Biochemist: The target is bacterial phosphoribosylglycinamide formyltransferase, and the binder is a nanobody.

Target: MVNLAVFASGNGSNFEALVDGAKAYQVKCLIVDQKDAYAIDRARKLNIPFYFIDRDQFQSRKDYESAILEILCHHQIEWIALAGYMRMIGQTLMKAYPNKIINIHPSLLPAFPGKHAIQDAYQSQVKKTGVTIFIIDEGIDTGKIISQRSIEIKENIKIEDLEKEIHQIEHELFSQTLNDLIGGKK

Starting nanobody: QVQLQESGGGLVQAGGSLRLSCAASGRISSSFVMGWFRQAPGTEREFVAAIVWGNGAAYYADSVKGRFTISIDKAKNTVYLQMNSLKPEDTAVYYCAAVDLDSPDAALAYWGQGTQVTVSS

Computed backbone of the complex, before any changes:
């Protein structure tokens, strides 16, 4: 059974979906960078260890990530899923987990990057958007796209309904992609 | 198959203007989104602006809103980036990119080779 850590900064709905959909992996812990992240409440209900590591307690990103790395080593973590984690991943974690850090984005990358992806797609009146899952890499190049799923943006859809559809896709695709990626490596 | 070629980069004084061009070879359908990313030394590539080929809808990074304007000329198969009120922090290599939203394979995103923009203070 492959050990997965999940990183989150906020609501944690993708973290919960990763737990619920686990087949080839086991979620061993949750790492959060915000004391009041709702993901913590989800971890308690799911009986999953969580760790709040306060960036402000560290003078450098290296020291911050080294503290995280100690926790990951304790749980024998093999893969990291970024599930709404708002901090950039630095070289300490990238070097410790080469090609093992997976992220999710609510667009058909490279279209509509950034934190306004759903709103930008909606306002652009494009007929399709989607969800992208990719590996974060040490290089300057963009991370390797592992999977995408498109969704039609129906005429006259409300943005709230588009957000719900995209989040549903995120919840399904993230665990499916990780199960396929991890399960295919036997 | 689409190939992208940027031009129009150069050295400009702070407060000045430049216009970048991205000429596409190959057919660009209405489902394409085309745009610009930039990368300064020691930083990650960041999004600047993009435009939907079919309807001309544009979207911008917060850092460039009000200063940069993206546009298309379908007859020339070209996307333009008009950069006004340039600042030293706009200094970067600017890359043109294109993706077809009807293609399920993001590996078919197309990238240009980049053009250098340098803004002196």
């Amino acid at each position: 059974m492959v050990n997965l850590a999940v990183f989150a900064s906020g609501n944690g709905s993708n973290f919960e979906a990763l737990v619920d959909g686990a087949k080839a992996y086991q979620v061993k812990c949750l790492i959060v960078d915000q004391k009041d992240a709702y993901a913590i409440d989800r971890a308690r209900k799911l009986n999953i260890p969580f760790y709040f590591i306060d960036r402000d307690q560290f003078q450098s990103r290296k020291d911050y990530e080294s503290a995280i790395l100690e926790i990951l080593c304790h749980h024998q973590i093999e893969w990291i899923a970024l599930a709404g984690y708002m901090r950039m991943i630095g070289q300490t974690l990238m070097k410790a987990y080469p090609n093992k850090i997976i992220n999710i984005h609510p667009s058909l990358l490279p279209a509509f990057p950034g934190k306004h992806a759903i709103q930008d797609a909606y306002q652009s009146q494009v007929k399709k958007t989607g969800v992208t899952i990719f590996i974060i890499d040490e290089g300057i190049d963009t991370g390797k796209i592992i999977s995408q799923r498109s969704i039609e943006i129906k005429e006259n859809i409300k943005i709230e309904d588009l957000e719900k559809e995209i989040h549903q896709i995120e919840h399904e695709l993230f665990s499916q992609t990780l199960n396929d990626l991890i399960g295919g490596k036997k | 198959q689409v190939q992208l070629q940027e031009s129009g980069g150069g050295l400009v004084q702070a407060g000045g203007s430049l216009r970048l061009s991205c000429a596409a070879s190959g057919r660009i359908s209405s489902s394409f989104v085309m745009g610009w990313f930039r990368q300064a030394p020691g930083t990650e590539r960041e999004f600047v602006a993009a435009i939907v080929w079919g309807n001309g809808a544009a979207y911008y990074a917060d850092s460039v809103k009000g200063r940069f304007t993206i546009s298309i000329d379908k007859a020339k198969n070209t996307v333009y980036l008009q950069m006004n009120s340039l600042k030293p922090e706009d200094t970067a290599v600017y890359y043109c990119a294109a993706v077809d939203l009807d293609s399920p394979d993001a590996a078919l995103a197309y990238w240009g080779q980049g053009t250098q923009v340098t803004v002196s203070s």

How does it sit?

Structural biologist: All structures and outcomes here are computed, not measured, and every verdict on binding comes from a predicted score for the interface. Numbering runs sequentially along each chain, not by an antibody scheme.

The nanobody covers the target's loop from L108 to P113. Its framework residues F37, F47 and W111 meet the prolines P110 and P113, and E44 touches M88. V33 in CDR1 rests on A111, while CDR2 reaches F112, D120, S124 and V126. From CDR3, V99, L101 and A109 cover the target's L108, P110, A111 and V126.

Biochemist: What does D102Q do in CDR3?

Structural biologist: It ranks far worse. D102 only grazes the target's K128, and the variant cannot be placed reliably. Losing a negative charge near that lysine may matter, though so faint a contact hardly explains the drop.

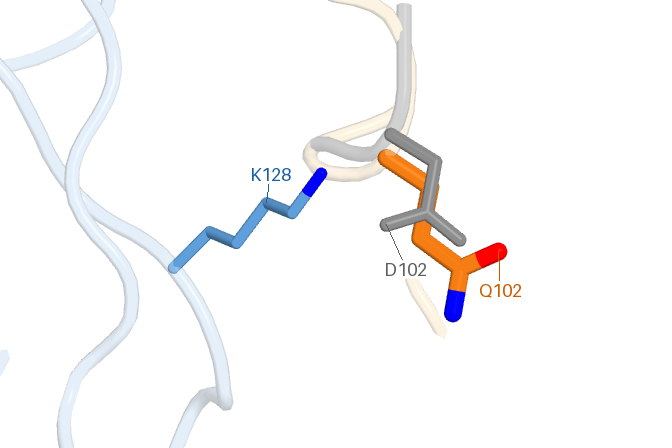
D102Q beside the target's K128, with the old side chain gray, the new one orange and target residues blue. The close-ups each come from a single predicted structure, whose polar contacts are dashed; only those that persist from model to model count as bonds in the text.

Biochemist: And N55D, in CDR2?

Structural biologist: That is predicted to be very harmful. N55 hydrogen-bonds to the backbone of the target's S124, whereas D55 leaves the docking uncertain. Aspartate has a similar shape but cannot donate a hydrogen bond, which is probably what this backbone requires.

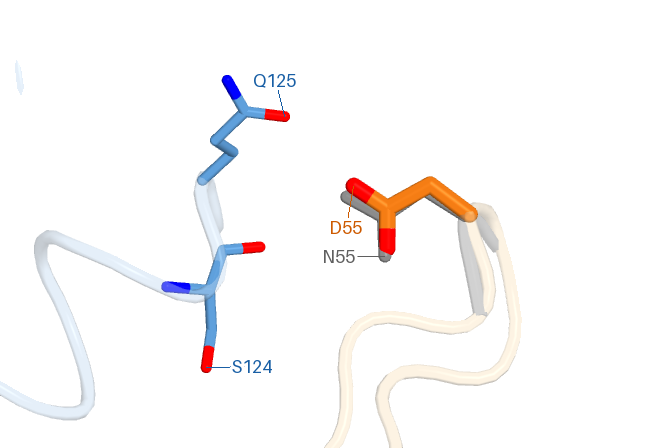
N55D laid onto the earlier pose, near the target's S124 and Q125.

Biochemist: How does V99S fare?

Structural biologist: It is far inferior by the score. This CDR3 valine lies against the target's P110 and A111, and with serine no dependable arrangement emerges. A small polar group is presumably a poor partner for that nonpolar surface.

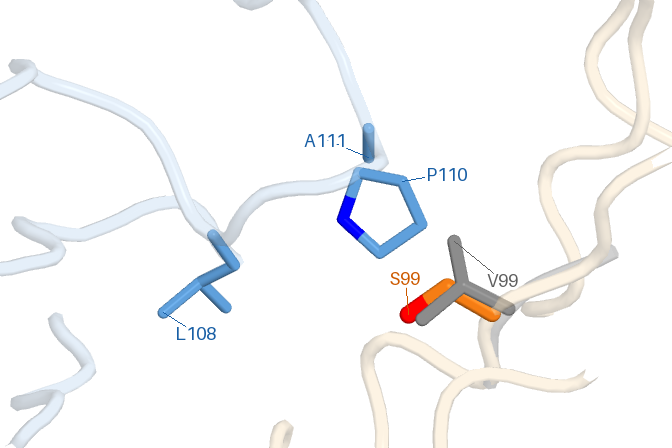
V99S with the target's L108, P110 and A111.

Biochemist: What about L101G?

Structural biologist: It ranks much worse. L101, in CDR3, spans the target's L108 and V126, and the glycine variant has no trustworthy placement. Removing the side chain likely leaves a hydrophobic gap and loosens the loop.

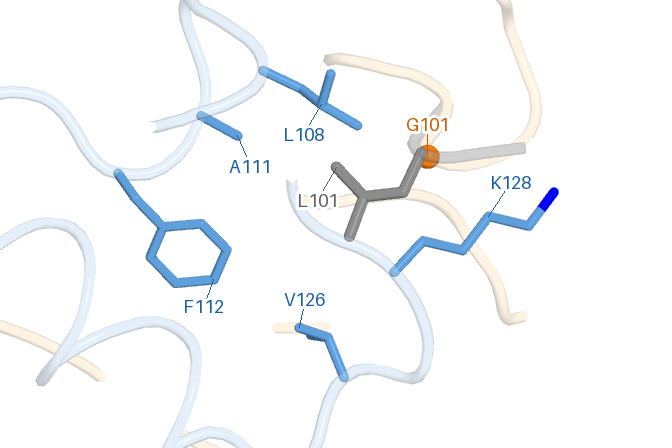
L101G laid onto the earlier pose, near the target's L108, F112 and V126.

Biochemist: And L101Y at the same position?

Structural biologist: Tyrosine is also predicted to be very harmful. Leucine's fit against the target's L108 and V126 gives way to an unresolved complex. The site seems to need a particular shape, which a large, flat ring does not supply.

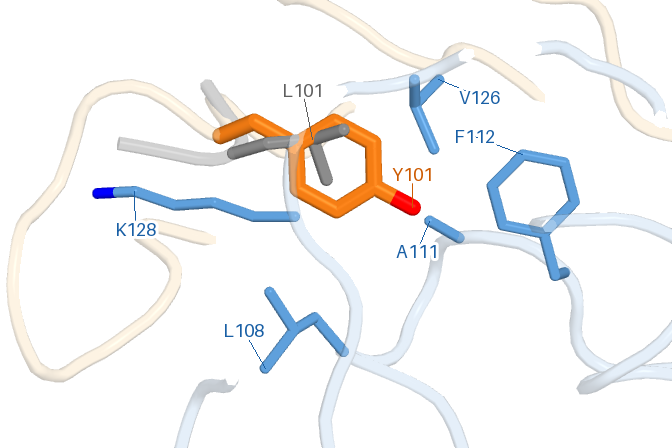
L101Y among the target's L108, F112, V126 and K128.

Biochemist: What comes of V33L+Y59I+D102Y?

Structural biologist: The combination ranks far worse. Beforehand, V33 touches the target's A111, Y59 contacts F112 and D120, and D102 brushes K128. Afterward the nanobody's position is uncertain, and no single mutation can be blamed.

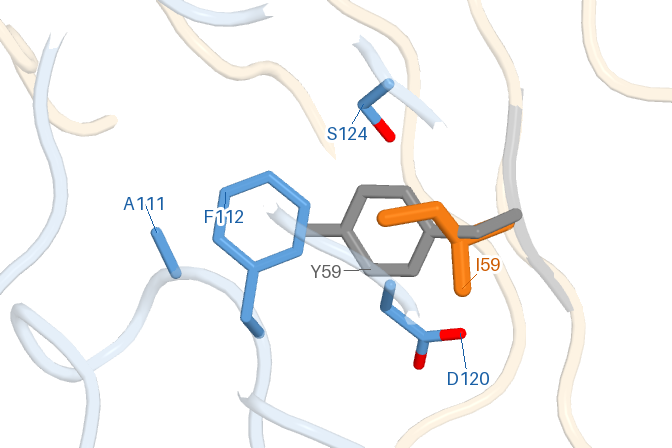
Y59I laid onto the earlier pose, near the target's A111, F112, D120 and S124.

Biochemist: How about V52Y, in CDR2?

Structural biologist: By the score, it is greatly inferior. V52 sits against the target's V126, but Y52 yields no convincing complex. The ring may be too bulky for a space that fits valine.

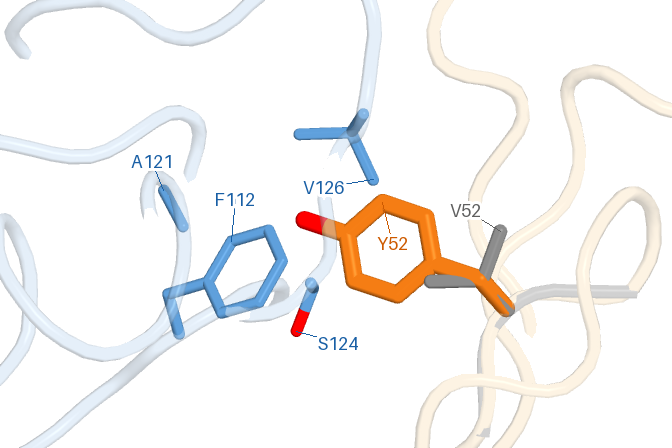
V52Y laid onto the earlier pose, near the target's F112, S124 and V126.

Biochemist: What happens with Y59L?

Structural biologist: It ranks better and becomes the running best. In CDR2, Y59 leans on the target's F112 and D120 and hydrogen-bonds to the F112 backbone. Leucine gives up the bond but keeps the packing. The nanobody's V33 also gains contact with F112, while V99 loses A111. The smaller side chain may let the binder settle more closely around that phenylalanine.

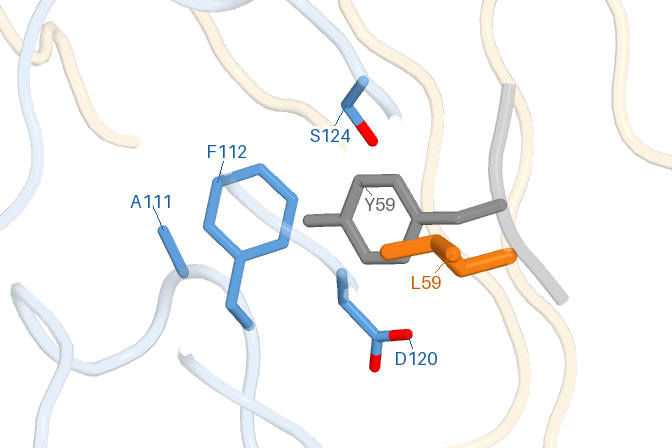
Y59L with the target's A111, F112, D120 and S124.

Biochemist: With L59 in place, what does A109Y do?

Structural biologist: It is predicted to be very harmful. The nanobody's A109, in CDR3, rests on the target's P110, and the tyrosine variant finds no reliable seat. There is probably little room beyond a methyl group.

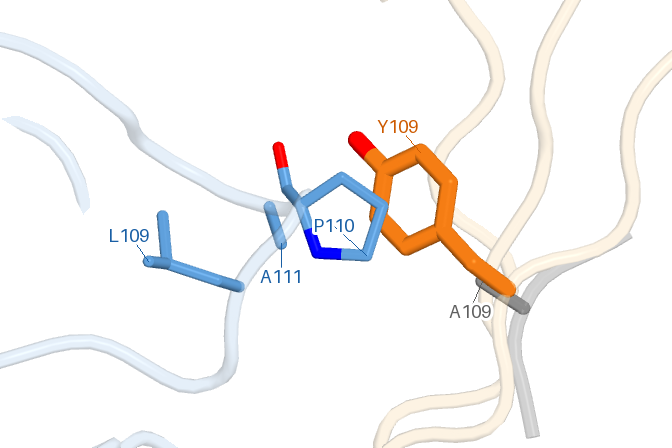
A109Y laid onto the earlier pose, near the target's L109, P110 and A111.

Biochemist: And V99S on this background?

Structural biologist: Again it ranks far worse. V99 now contacts only the target's P110, yet serine still leaves the placement in doubt. That suggests nonpolar cover for the proline matters in itself.

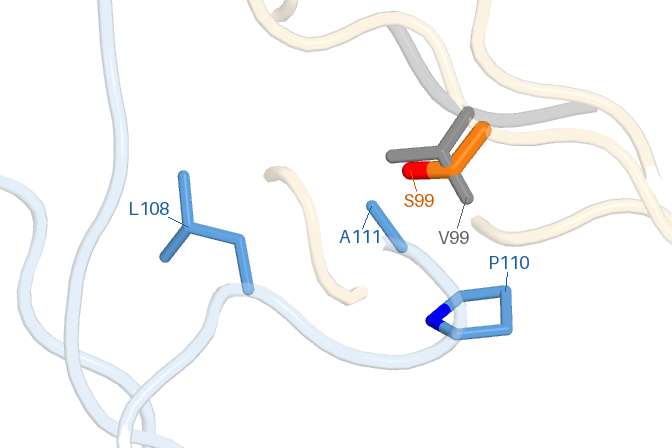
V99S beside the target's L108, P110 and A111.

Biochemist: How does L101R compare?

Structural biologist: It is far inferior to the running best by the score. Leucine's contacts with the target's L108 and V126 are lost to an uncertain docking. Arginine would bring a long, charged side chain into a hydrophobic patch, close to the target's positive K128.

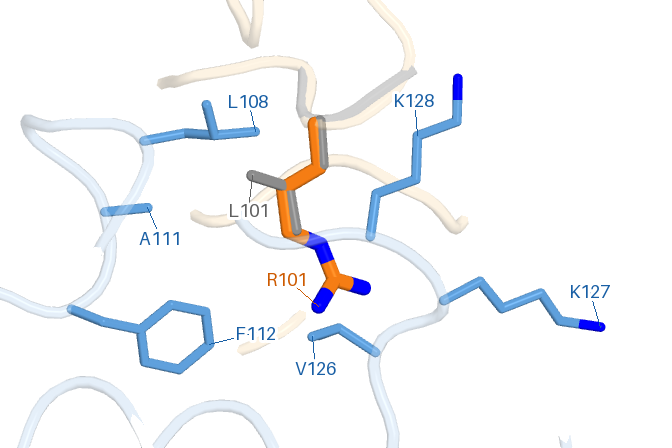
L101R laid onto the earlier pose, near the target's L108, V126, K127 and K128.

Biochemist: What about V33I+N55G+A107G?

Structural biologist: Together they rank much worse. In the running best, V33 touches the target's A111 and F112, N55 bonds to S124, and the A107 backbone bonds to Q148. The variant has no credible placement. Losing the N55 amide would fit the N55D result, but the mutations cannot be separated.

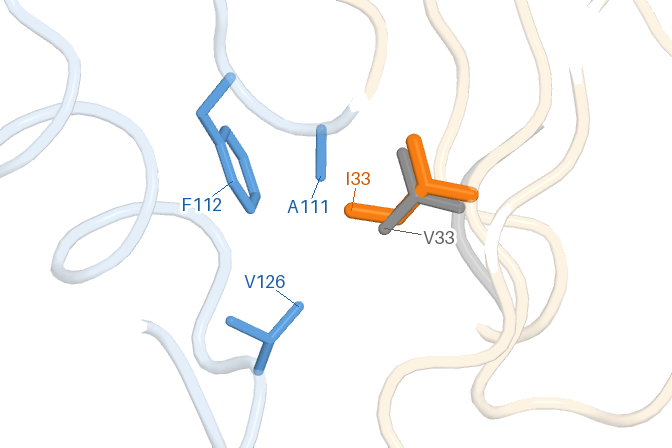
V33I with the target's A111, F112 and V126.

Biochemist: And L101G alongside L59?

Structural biologist: It remains very harmful in the prediction. Nothing is left to span the target's L108 and V126, and the complex is again unresolved. With glycine, tyrosine and arginine all faring badly, both size and hydrophobicity appear to count.

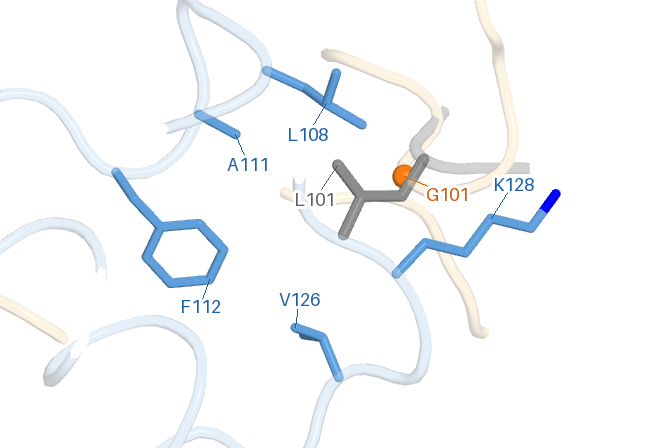
L101G laid onto the earlier pose, beside the target's L108, A111 and V126.

Biochemist: What does V52S give?

Structural biologist: It ranks far worse. Valine's contact with the target's V126 gives way to an ill-defined complex. Taken with V52Y, this points to a preference for a compact, nonpolar side chain.

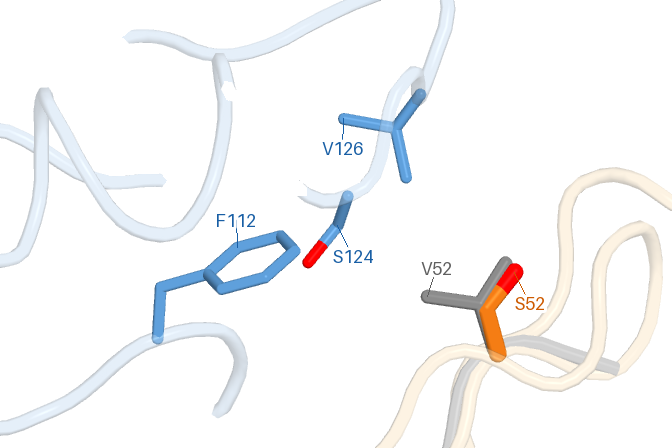
V52S laid onto the earlier pose, near the target's F112, S124 and V126.

Biochemist: How does V52I+A57N+A106S turn out?

Structural biologist: It is inferior by the score, so the running best stands. I52 keeps the target's V126 and adds F112 and S124. N57 replaces alanine's packing against S124 with a hydrogen bond to its backbone. In CDR3, A106 only skims L108, L109 and Q148, whereas the S106 backbone bonds to Q148. These added contacts do not explain the decline.

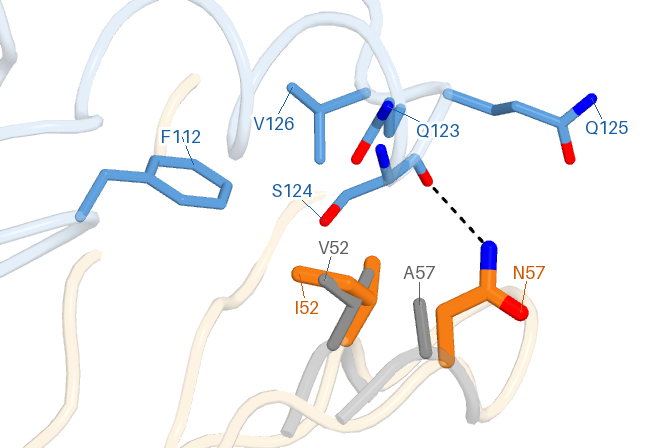
V52I+A57N with the target's F112, S124 and V126.

Biochemist: What about P104D, in CDR3?

Structural biologist: It is predicted to be helpful and joins L59 in the running best. P104 has no lasting contact with the target, while D104 hydrogen-bonds through its backbone to S150. The nanobody's D102 now forms a salt bridge with K128, and V99 regains A111 as V33 loses it. Replacing proline frees a backbone NH and relaxes the loop, which may matter more than the new charge.

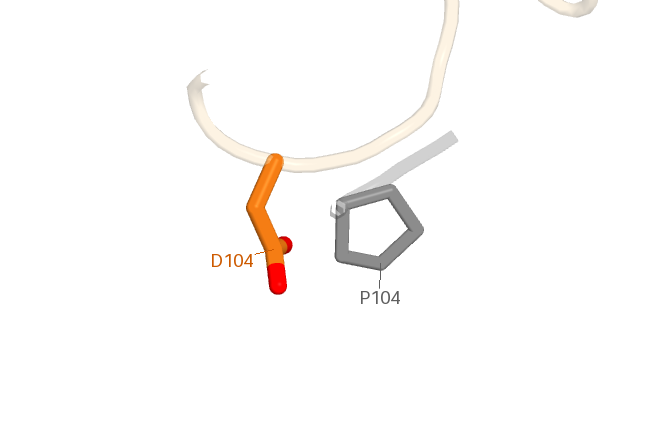
P104D, with no target residue close enough to be drawn.

Biochemist: And D105N+A106P+A107G on top of that?

Structural biologist: This variant ranks better and is carried forward. D105 has a backbone-to-backbone hydrogen bond with the target's S150, whereas N105 merely grazes Q148. Position 106 moves from Q148 to lie against L108 as proline. G107 gives up alanine's contact with L108 but keeps the backbone bond to Q148. A rigid proline beside a flexible glycine may shape CDR3 to this surface, though no mutation can be credited alone.

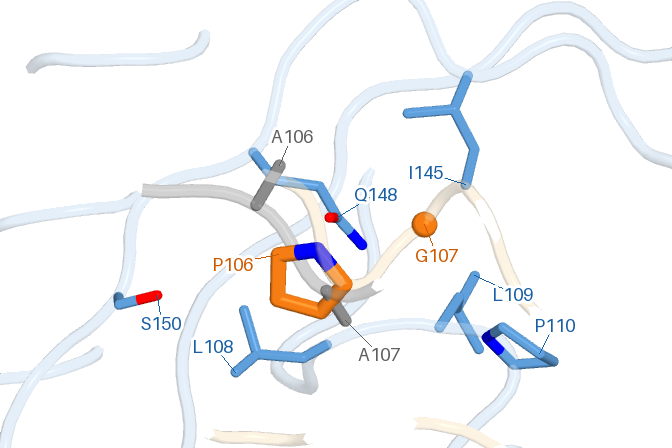
A106P+A107G, with the old binder laid onto the new pose, near the target's L108, Q148 and S150.

Biochemist: Which design is best overall?

Structural biologist: The one carrying Y59L+P104D+D105N+A106P+A107G. It ranks far better than the start, and its interface is predicted with confidence.

Final nanobody: QVQLQESGGGLVQAGGSLRLSCAASGRISSSFVMGWFRQAPGTEREFVAAIVWGNGAALYADSVKGRFTISIDKAKNTVYLQMNSLKPEDTAVYYCAAVDLDSDNPGLAYWGQGTQVTVSS

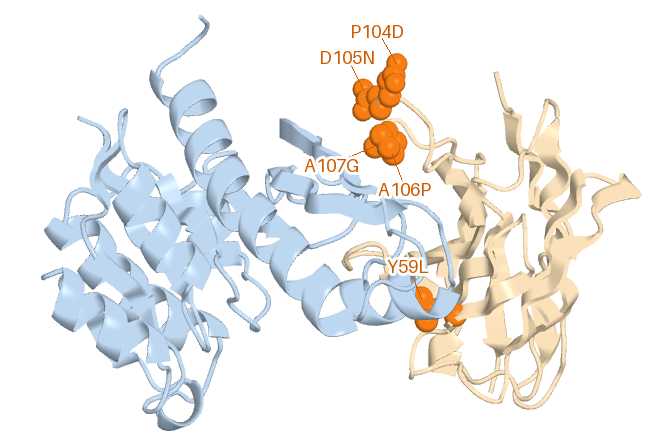
The whole final complex, with the target pale blue, the binder pale orange and side chains that differ from the start as orange spheres.

Biochemist: So what does this target want from a binder?

Structural biologist: The predictions favor closely fitted nonpolar cover for its L108 to P113 loop and V126. On the nanobody, that means valine at 52 and 99, leucine at 101 and a small alanine at 109, with V33 and L59 against the target's F112. The framework aromatics F37, F47 and W111 cover the target's prolines throughout, though no variant tests them.

Around that core, the predictions favor N55 as a likely hydrogen-bond donor to the target's S124 backbone, and an acidic D102 facing K128. CDR3 has room for change from 104 to 107, where the best design sets P106 against the target's L108 and bonds the G107 backbone to Q148.

They disfavor tyrosine at 52, 101 or 109, serine at 52 or 99, glycine or arginine at 101, and losing either the amide at 55 or the charge at 102. Extra contacts alone do not ensure stronger predicted binding.